# Nanobody substitutions against an archaeal DUF357 protein

The target is a DUF357 domain-containing protein, possibly one domain of it, from a Candidatus Bathyarchaeota archaeon.

Target sequence: MRRCSGIEGGVERGCGGEAARLAELYISRVDKVLKGLTLTFKEAGGGVEEVIEEARRYLSDSRYYLGKAAYLTALAAASYAEGLLDSLRILGLIEFEWPRGGIDEA

Starting nanobody, numbered sequentially rather than by an antibody scheme: EVQLVESGGGLVQPGGSLRLSCAASGYTSSINAMGWYRQAPGKGREFVAAINRRGRTLYADSVKGRFTISRDNSKNTVYLQMNSLRAEDTAVYYCAANLRGSRSKLYWGQGTQVTVSS

The two are predicted to dock like this:
């Protein structure tokens, strides 16, 4: 029986099955975008800042629920964070590109 | 308030197929993701599959490659196509939804029985 053993080899994630792995991938995509926005964020204005902070809160929720194997809830939270960021990008209020490398690139 | 109604369960022989449906009603515009859990007798409820509004999916290892979750964008309905069914898939299948603003709260259907028996 394979159980999570995050202390071995220094890897903090990657325990669990494919659902956990894919959920971490979705979360990582959002995290990468948010980390890149730190520089742009300070120039974007107050309302945009509030939406970005909301996306950060949902990302934090997603990680929390993934750690509890609450996969549906984790997926939902990450999806909402993506939607908030995508809305700002589509409106031209922030700039970023979603990281590539997923199976669904086509 | 959201209500979820499952359908499509039944008795099927090993190797067979079933298609479950979950129709959502009420304040459905706030649904961020929907999915399926299952519970066999004497066991805990386990995750099966989920799909979000953007079409991203997750599957439990035990069903990957055999089950496909899909969403009808116009009907607030989620489907679970179950192929190559095995006795171990026998369970009550529950539809679940997470709504925007509800954090960890899941809304649950009443369940539909799937029995795989020769």
């Amino acid at each position: 029986m394979r159980r999570c053993s995050g202390i071995e080899g220094g890897v903090e994630r990657g325990c669990g099955g494919e659902a956990a792995r894919l959920a971490e991938l979705y979360i990582s995509r959002v995290d990468k975008v948010l980390k890149g926005l730190t520089l742009t964020f300070k120039e974007a204005g107050g309302g945009v800042e509030e939406v970005i902070e909301e996306a950060r809160r949902y990302l934090s929720d997603s990680r929390y629920y993934l750690g509890k194997a609450a996969y549906l809830t984790a997926l939902a939270a990450a999806s909402y964070a993506e939607g908030l960021l995508d809305s700002l990008r589509i409106l031209g209020l922030i700039e970023f590109e979603w990281p590539r490398g997923g199976i669904d690139e086509a | 308030e959201v209500q979820l109604v499952e359908s499509g369960g039944g008795l099927v022989q090993p190797g067979g197929s079933l298609r479950l449906s979950c129709a959502a009603s009420g304040y459905t515009s706030s649904i961020n993701a929907m999915g399926w859990y299952r519970q066999a007798p004497g066991k805990g409820r386990e995750f099966v599959a989920a799909i979000n509004r953007r079409g991203r999916t997750l599957y439990a290892d035990s069903v990957k490659g055999r089950f496909t979750i899909s969403r009808d964008n116009s009907k607030n309905t989620v489907y679970l196509q179950m192929n190559s069914l095995r006795a171990e898939d026998t369970a009550v299948y529950y539809c679940a939804a997470n709504l925007r603003g509800s954090r960890s709260k899941l809304y649950w259907g009443q369940g539909t029985q799937v029995t795989v028996s020769s």

Every structure and binding outcome here is a computational prediction, not a measurement.

## G35A

In terms of predicted binding, G35A is a step backward from the starting sequence. The CDR1 glycine only grazes target L72, whereas alanine packs against it. However, binder Y37 and A50 lose their own contacts with L72, and the CDR2 hydrogen bonds rearrange. The added methyl probably displaces existing packing, so the substitution is dropped.

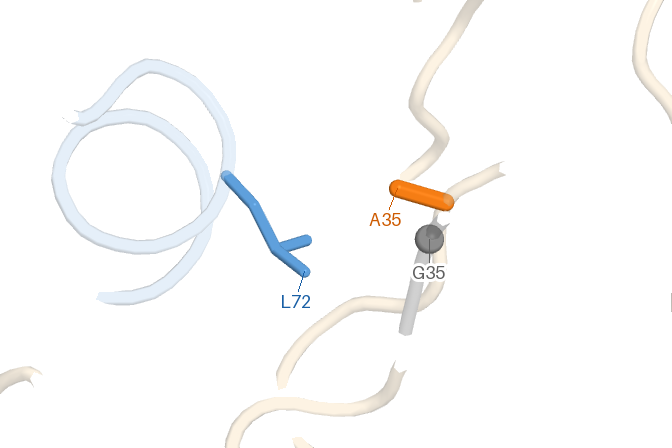
G35A beside target L72, with the old side chain in gray, the new one in orange and target residues in blue. In every panel, a dashed line is a polar contact in that particular model; a bond that most other predictions lack is treated as absent in the text.

## A50R/Y59M

The short version for A50R/Y59M: likely much worse binding. In the parent sequence, A50 in CDR2 rests on target L72, while Y59 skims target E18 and A19. The variant has no reliable modelled pose. A long, charged arginine plausibly fits badly against a leucine, but the two substitutions cannot be separated.

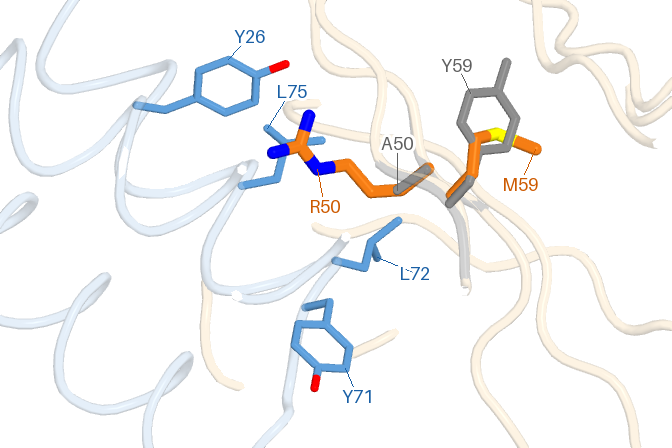
A50R/Y59M laid onto the parent's pose, with target Y26, Y71, L72 and L75.

## L58A

Predicted binding, given L58A, drops sharply. This CDR2 leucine sits in a hydrophobic patch formed by target A19, L22, A23, Y26, Y71 and L75. With alanine, no convincing complex emerges. Shortening the side chain presumably leaves the patch unfilled, which suggests that L58 is an anchor.

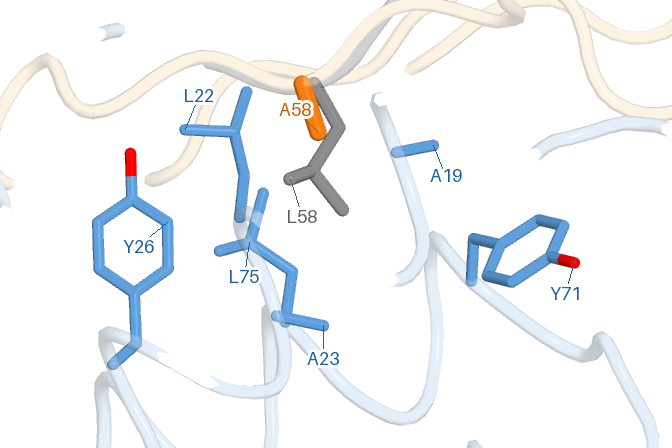
L58A among target A19, L22, A23, Y26, Y71 and L75.

## N52L/R100N/S104T

The N52L/R100N/S104T variant is predicted to be a far weaker binder than the parent sequence. Originally, N52 in CDR2 contacts target L75 and hydrogen-bonds to S79, while R100 and S104 in CDR3 lie against target Y80 and Y65, respectively. The new pose is too uncertain to show which substitution is responsible.

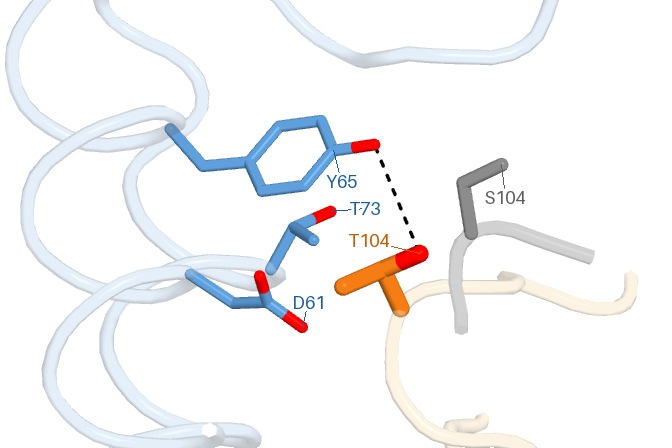
S104T near target D61, Y65 and T73.

## L58M/S104N/L106F

The L58M/S104N/L106F change hurts predicted binding and leaves no dependable pose. Methionine keeps position 58 hydrophobic but loses leucine's branched shape. In CDR3, asparagine enlarges the serine beside target Y65, and phenylalanine replaces a leucine that brushes target L72 and T73. Any of these could disturb the fit, and the starting sequence remains the parent.

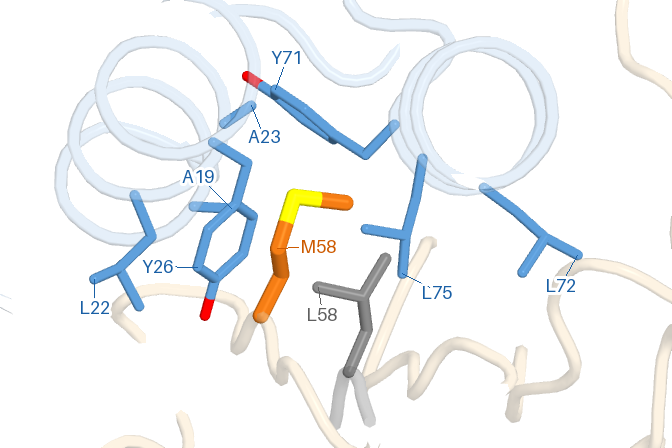
L58M with target A19, L22, A23, Y26, Y71, L72 and L75.

## N32L/S104G

Against the target, the N32L/S104G form is expected to perform better than the parent sequence. Leucine at CDR1 position 32 meets the same target residues as asparagine, A76 and Y80, and its nonpolar side chain may suit that methyl group and aromatic ring better. G104 gives up serine's packing on target Y65, staying only loosely near Y65 and T73. Either substitution could supply the gain, and both carry forward.

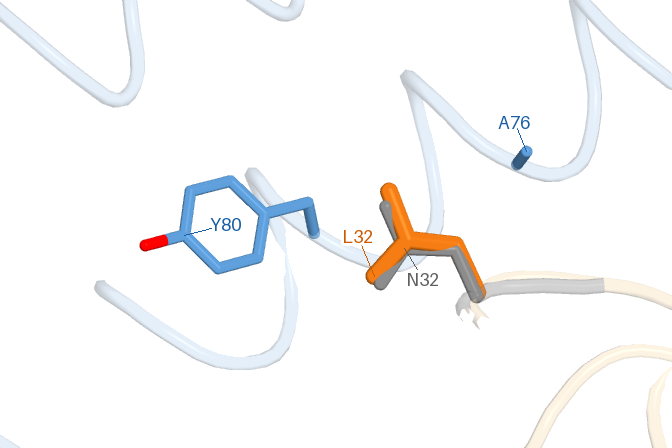
N32L against target A76 and Y80.

## Y59R

For predicted binding, Y59R is an improvement over the parent sequence. The CDR2 tyrosine makes only glancing contact with target A19. Arginine lies along target E18 and forms a salt bridge with it, while its backbone hydrogen-bonds to that of A19. Pairing a positive side chain with this glutamate is the likely benefit, and R59 joins the parent sequence.

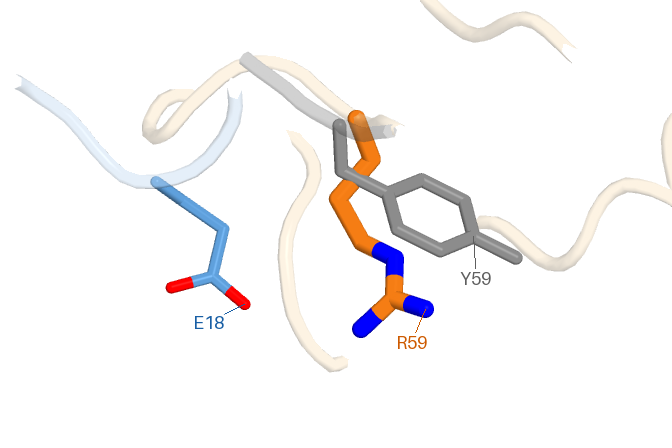
Y59R beside target E18.

## R56V/K105E

The short version for R56V/K105E: likely no change. R56 in CDR2 lies on target Y26 and forms a salt bridge with E82, but also sits near the positive R29. Valine trades both charge interactions for hydrophobic contact with target L75 and I103, keeping Y26. Binder T57 loses its backbone hydrogen bond to Y26, though new hydrogen bonds appear elsewhere. CDR3 position 105 has no lasting target contact either way. Gains and losses seem to cancel, and neither substitution is kept.

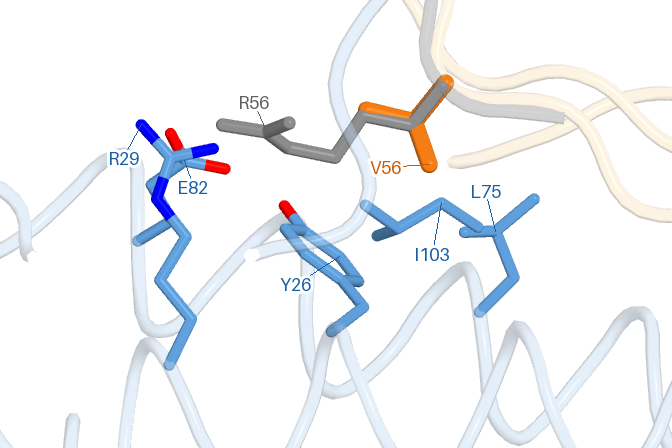
R56V with target Y26, R29, L75, E82 and I103.

## L58Q

With L58Q, computed binding falls steeply, and the binder has no trustworthy pose. Glutamine is close to leucine in size, but would put a polar amide among target L22, A23, Y26, Y71 and L75. Together with L58A, this suggests that the patch needs both bulk and hydrophobicity.

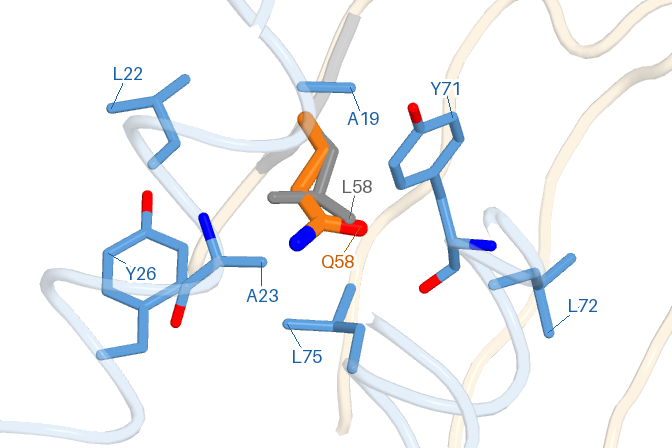
L58Q laid onto the parent's pose, among target A19, L22, A23, Y26, Y71, L72 and L75.

## R56L/A97S

The R56L/A97S variant is about the same as the parent sequence in predicted binding. Like valine, L56 contacts target Y26, L75 and I103 at the cost of the E82 salt bridge and T57's backbone hydrogen bond. Binder A33 and F47 also lose some packing. CDR3 position 97 remains at the fringe of target L72. This looks like another even trade, and the parent sequence stands.

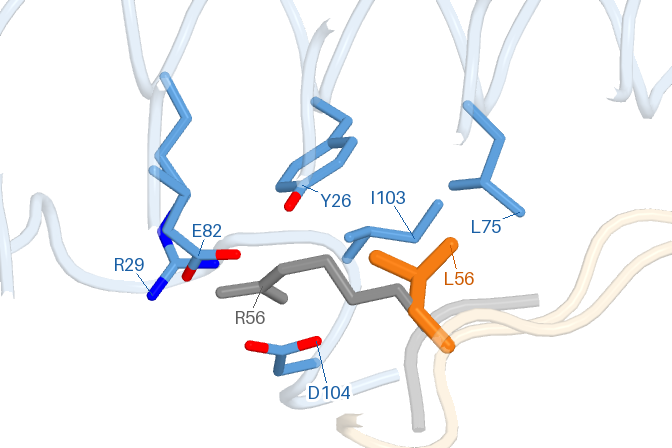
R56L with target Y26, R29, L75, E82, I103 and D104.

## M34N/N52G/R56F

The M34N/N52G/R56F change helps predicted binding. F56 covers target Y26, L75 and I103 and also reaches L22, a broader nonpolar contact that may offset the lost E82 salt bridge. G52 largely withdraws from target L75 and S79, perhaps making room for the ring. CDR1 position 34 stays marginal to target L72, which gains contact with binder L106 and loses A33 and A50. No substitution can be credited alone, and all three carry forward.

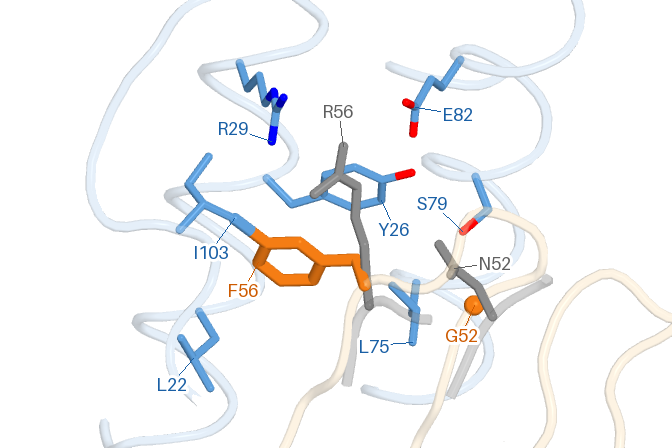
R56F and N52G with target L22, Y26, R29, L75, S79, E82 and I103.

## G35T/F56L/R59F

The G35T/F56L/R59F form is predicted to perform far worse than the parent sequence, with no credible pose. Threonine adds bulk near target L72, where even alanine was unfavorable, and F59 cannot form the salt bridge with target E18. L56 removes the ring from the target's Y26 patch, but leucine was tolerated there earlier, so the other two substitutions are the stronger suspects.

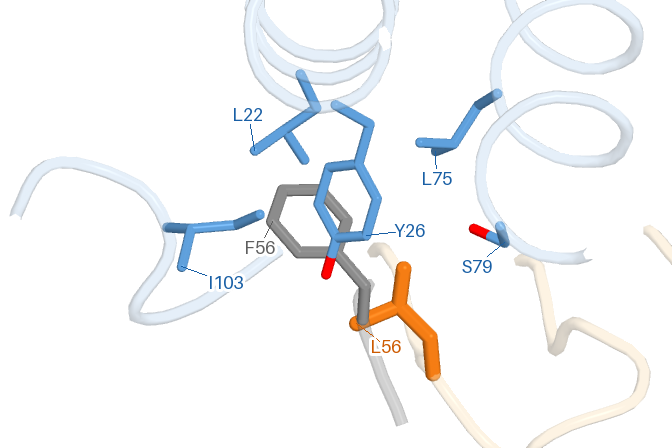
F56L with target L22, Y26, L75, S79 and I103.

## R54L/R59Y/N98G

In modelled binding, R54L/R59Y/N98G is a large step backward from the parent sequence. It removes CDR2 R54's salt bridges with target E82 and D86, R59's with target E18, and the CDR3 side chain resting on target A76. No firm pose remains to interpret. Undoing the favorable Y59R probably contributes, though it may not explain the whole loss.

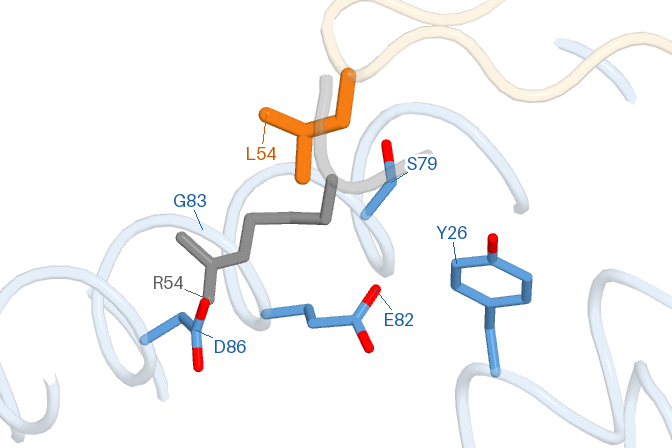
R54L near target Y26, S79, E82, G83 and D86.

## N98S

The short version for N98S: likely no change in binding. Asparagine packs against target A76, while the smaller serine only brushes L72, T73 and A76. That packing appears to contribute little, and the parent sequence keeps N98.

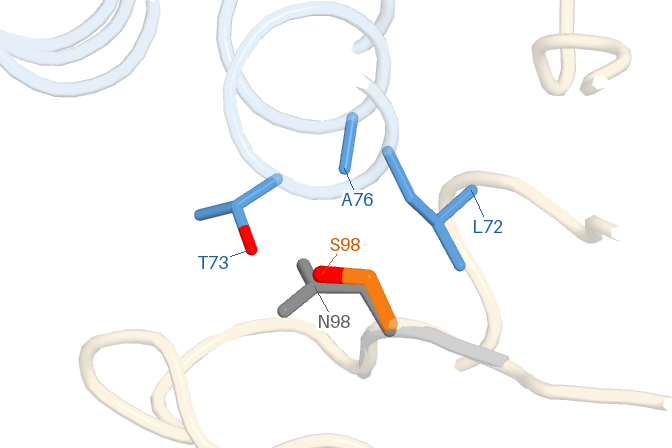
N98S near target L72, T73 and A76.

## R54M/F56R/L106V

Predicted binding, given R54M/F56R/L106V, rises. M54 gives up the salt bridges with target E82 and D86 and lies against S79, E82 and G83. The restored R56 pairs with E82, again near target R29, and T57's backbone hydrogen bond to target Y26 returns. V106 keeps leucine's contact with target L72. One arginine may serve E82 better than two adjacent, mutually repelling ones, but no variant tests this alone. All three substitutions are kept.

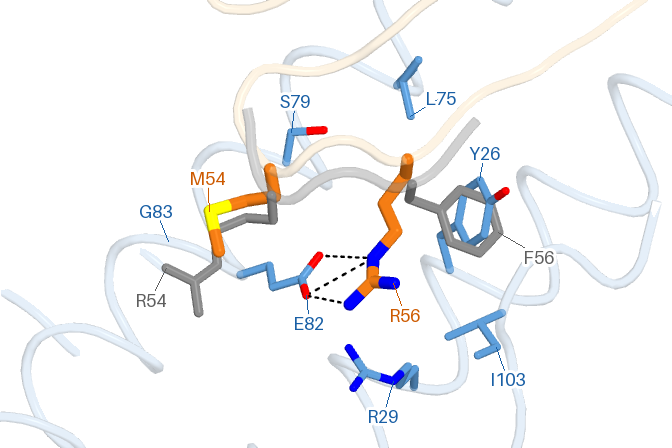
F56R and R54M with target Y26, R29, L75, S79, E82, G83 and I103.

## L32F/L58V/R59L

The L32F/L58V/R59L variant is expected to bind much more weakly than the parent sequence, and its placement is unresolved. F32 adds bulk beside target A76 and Y80, V58 shortens the hydrophobic anchor, and L59 cannot keep arginine's salt bridges with target E18 and D104. Earlier results implicate positions 58 and 59, while the effect of F32 is unknown.

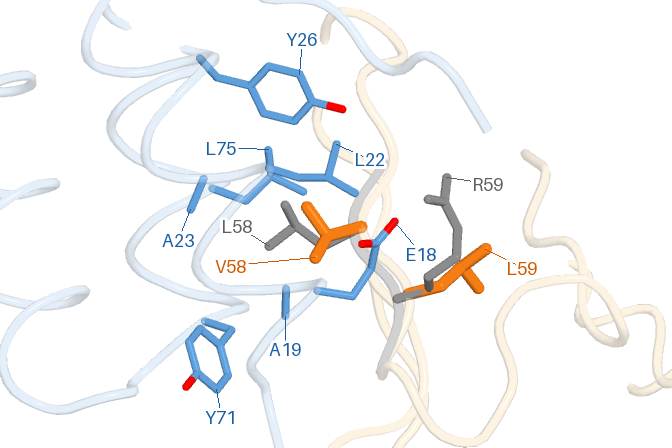
L58V and R59L laid onto the parent's pose, with target E18, A19, L22, A23, Y26, Y71 and L75.

## What this target wants from a binder

The best design is N32L/M34N/N52G/R54M/Y59R/S104G/L106V. It has a confidently modelled interface and is predicted to bind far better than the starting nanobody.

Final sequence: EVQLVESGGGLVQPGGSLRLSCAASGYTSSILANGWYRQAPGKGREFVAAIGRMGRTLRADSVKGRFTISRDNSKNTVYLQMNSLRAEDTAVYYCAANLRGSRGKVYWGQGTQVTVSS

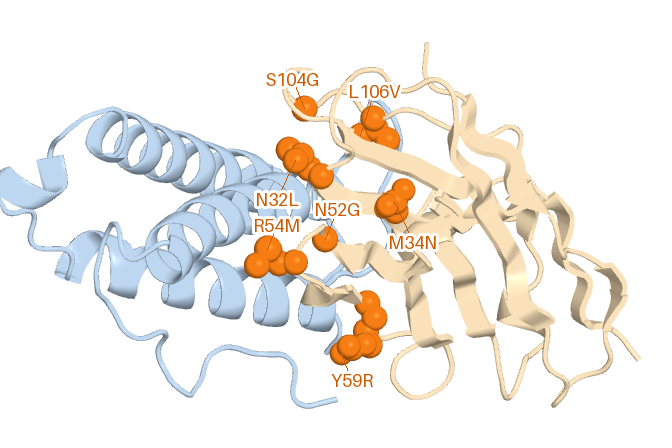
The final complex, with the target in pale blue, the binder in pale orange and side chains that differ from the start as orange spheres.

The predictions most clearly favor leucine at binder position 58, filling the patch around target L22, Y26, Y71 and L75, and arginine at 59, pairing with target E18. Position 56 accommodates either arginine, facing target E82, or a hydrophobic side chain against target Y26, L75 and I103.

Leucine at 32 on target A76 and Y80, methionine at 54 beside target S79, glycines at 52 and 104, and valine at 106 on target L72 are favored only as parts of combinations. Position 98 tolerates serine.

The predictions argue against shrinking L58 or making it polar, and against enlarging G35 beside target L72. With less certainty, since other substitutions came along, they also disfavor a large charged residue at 50 and the loss of the positive charge at 59.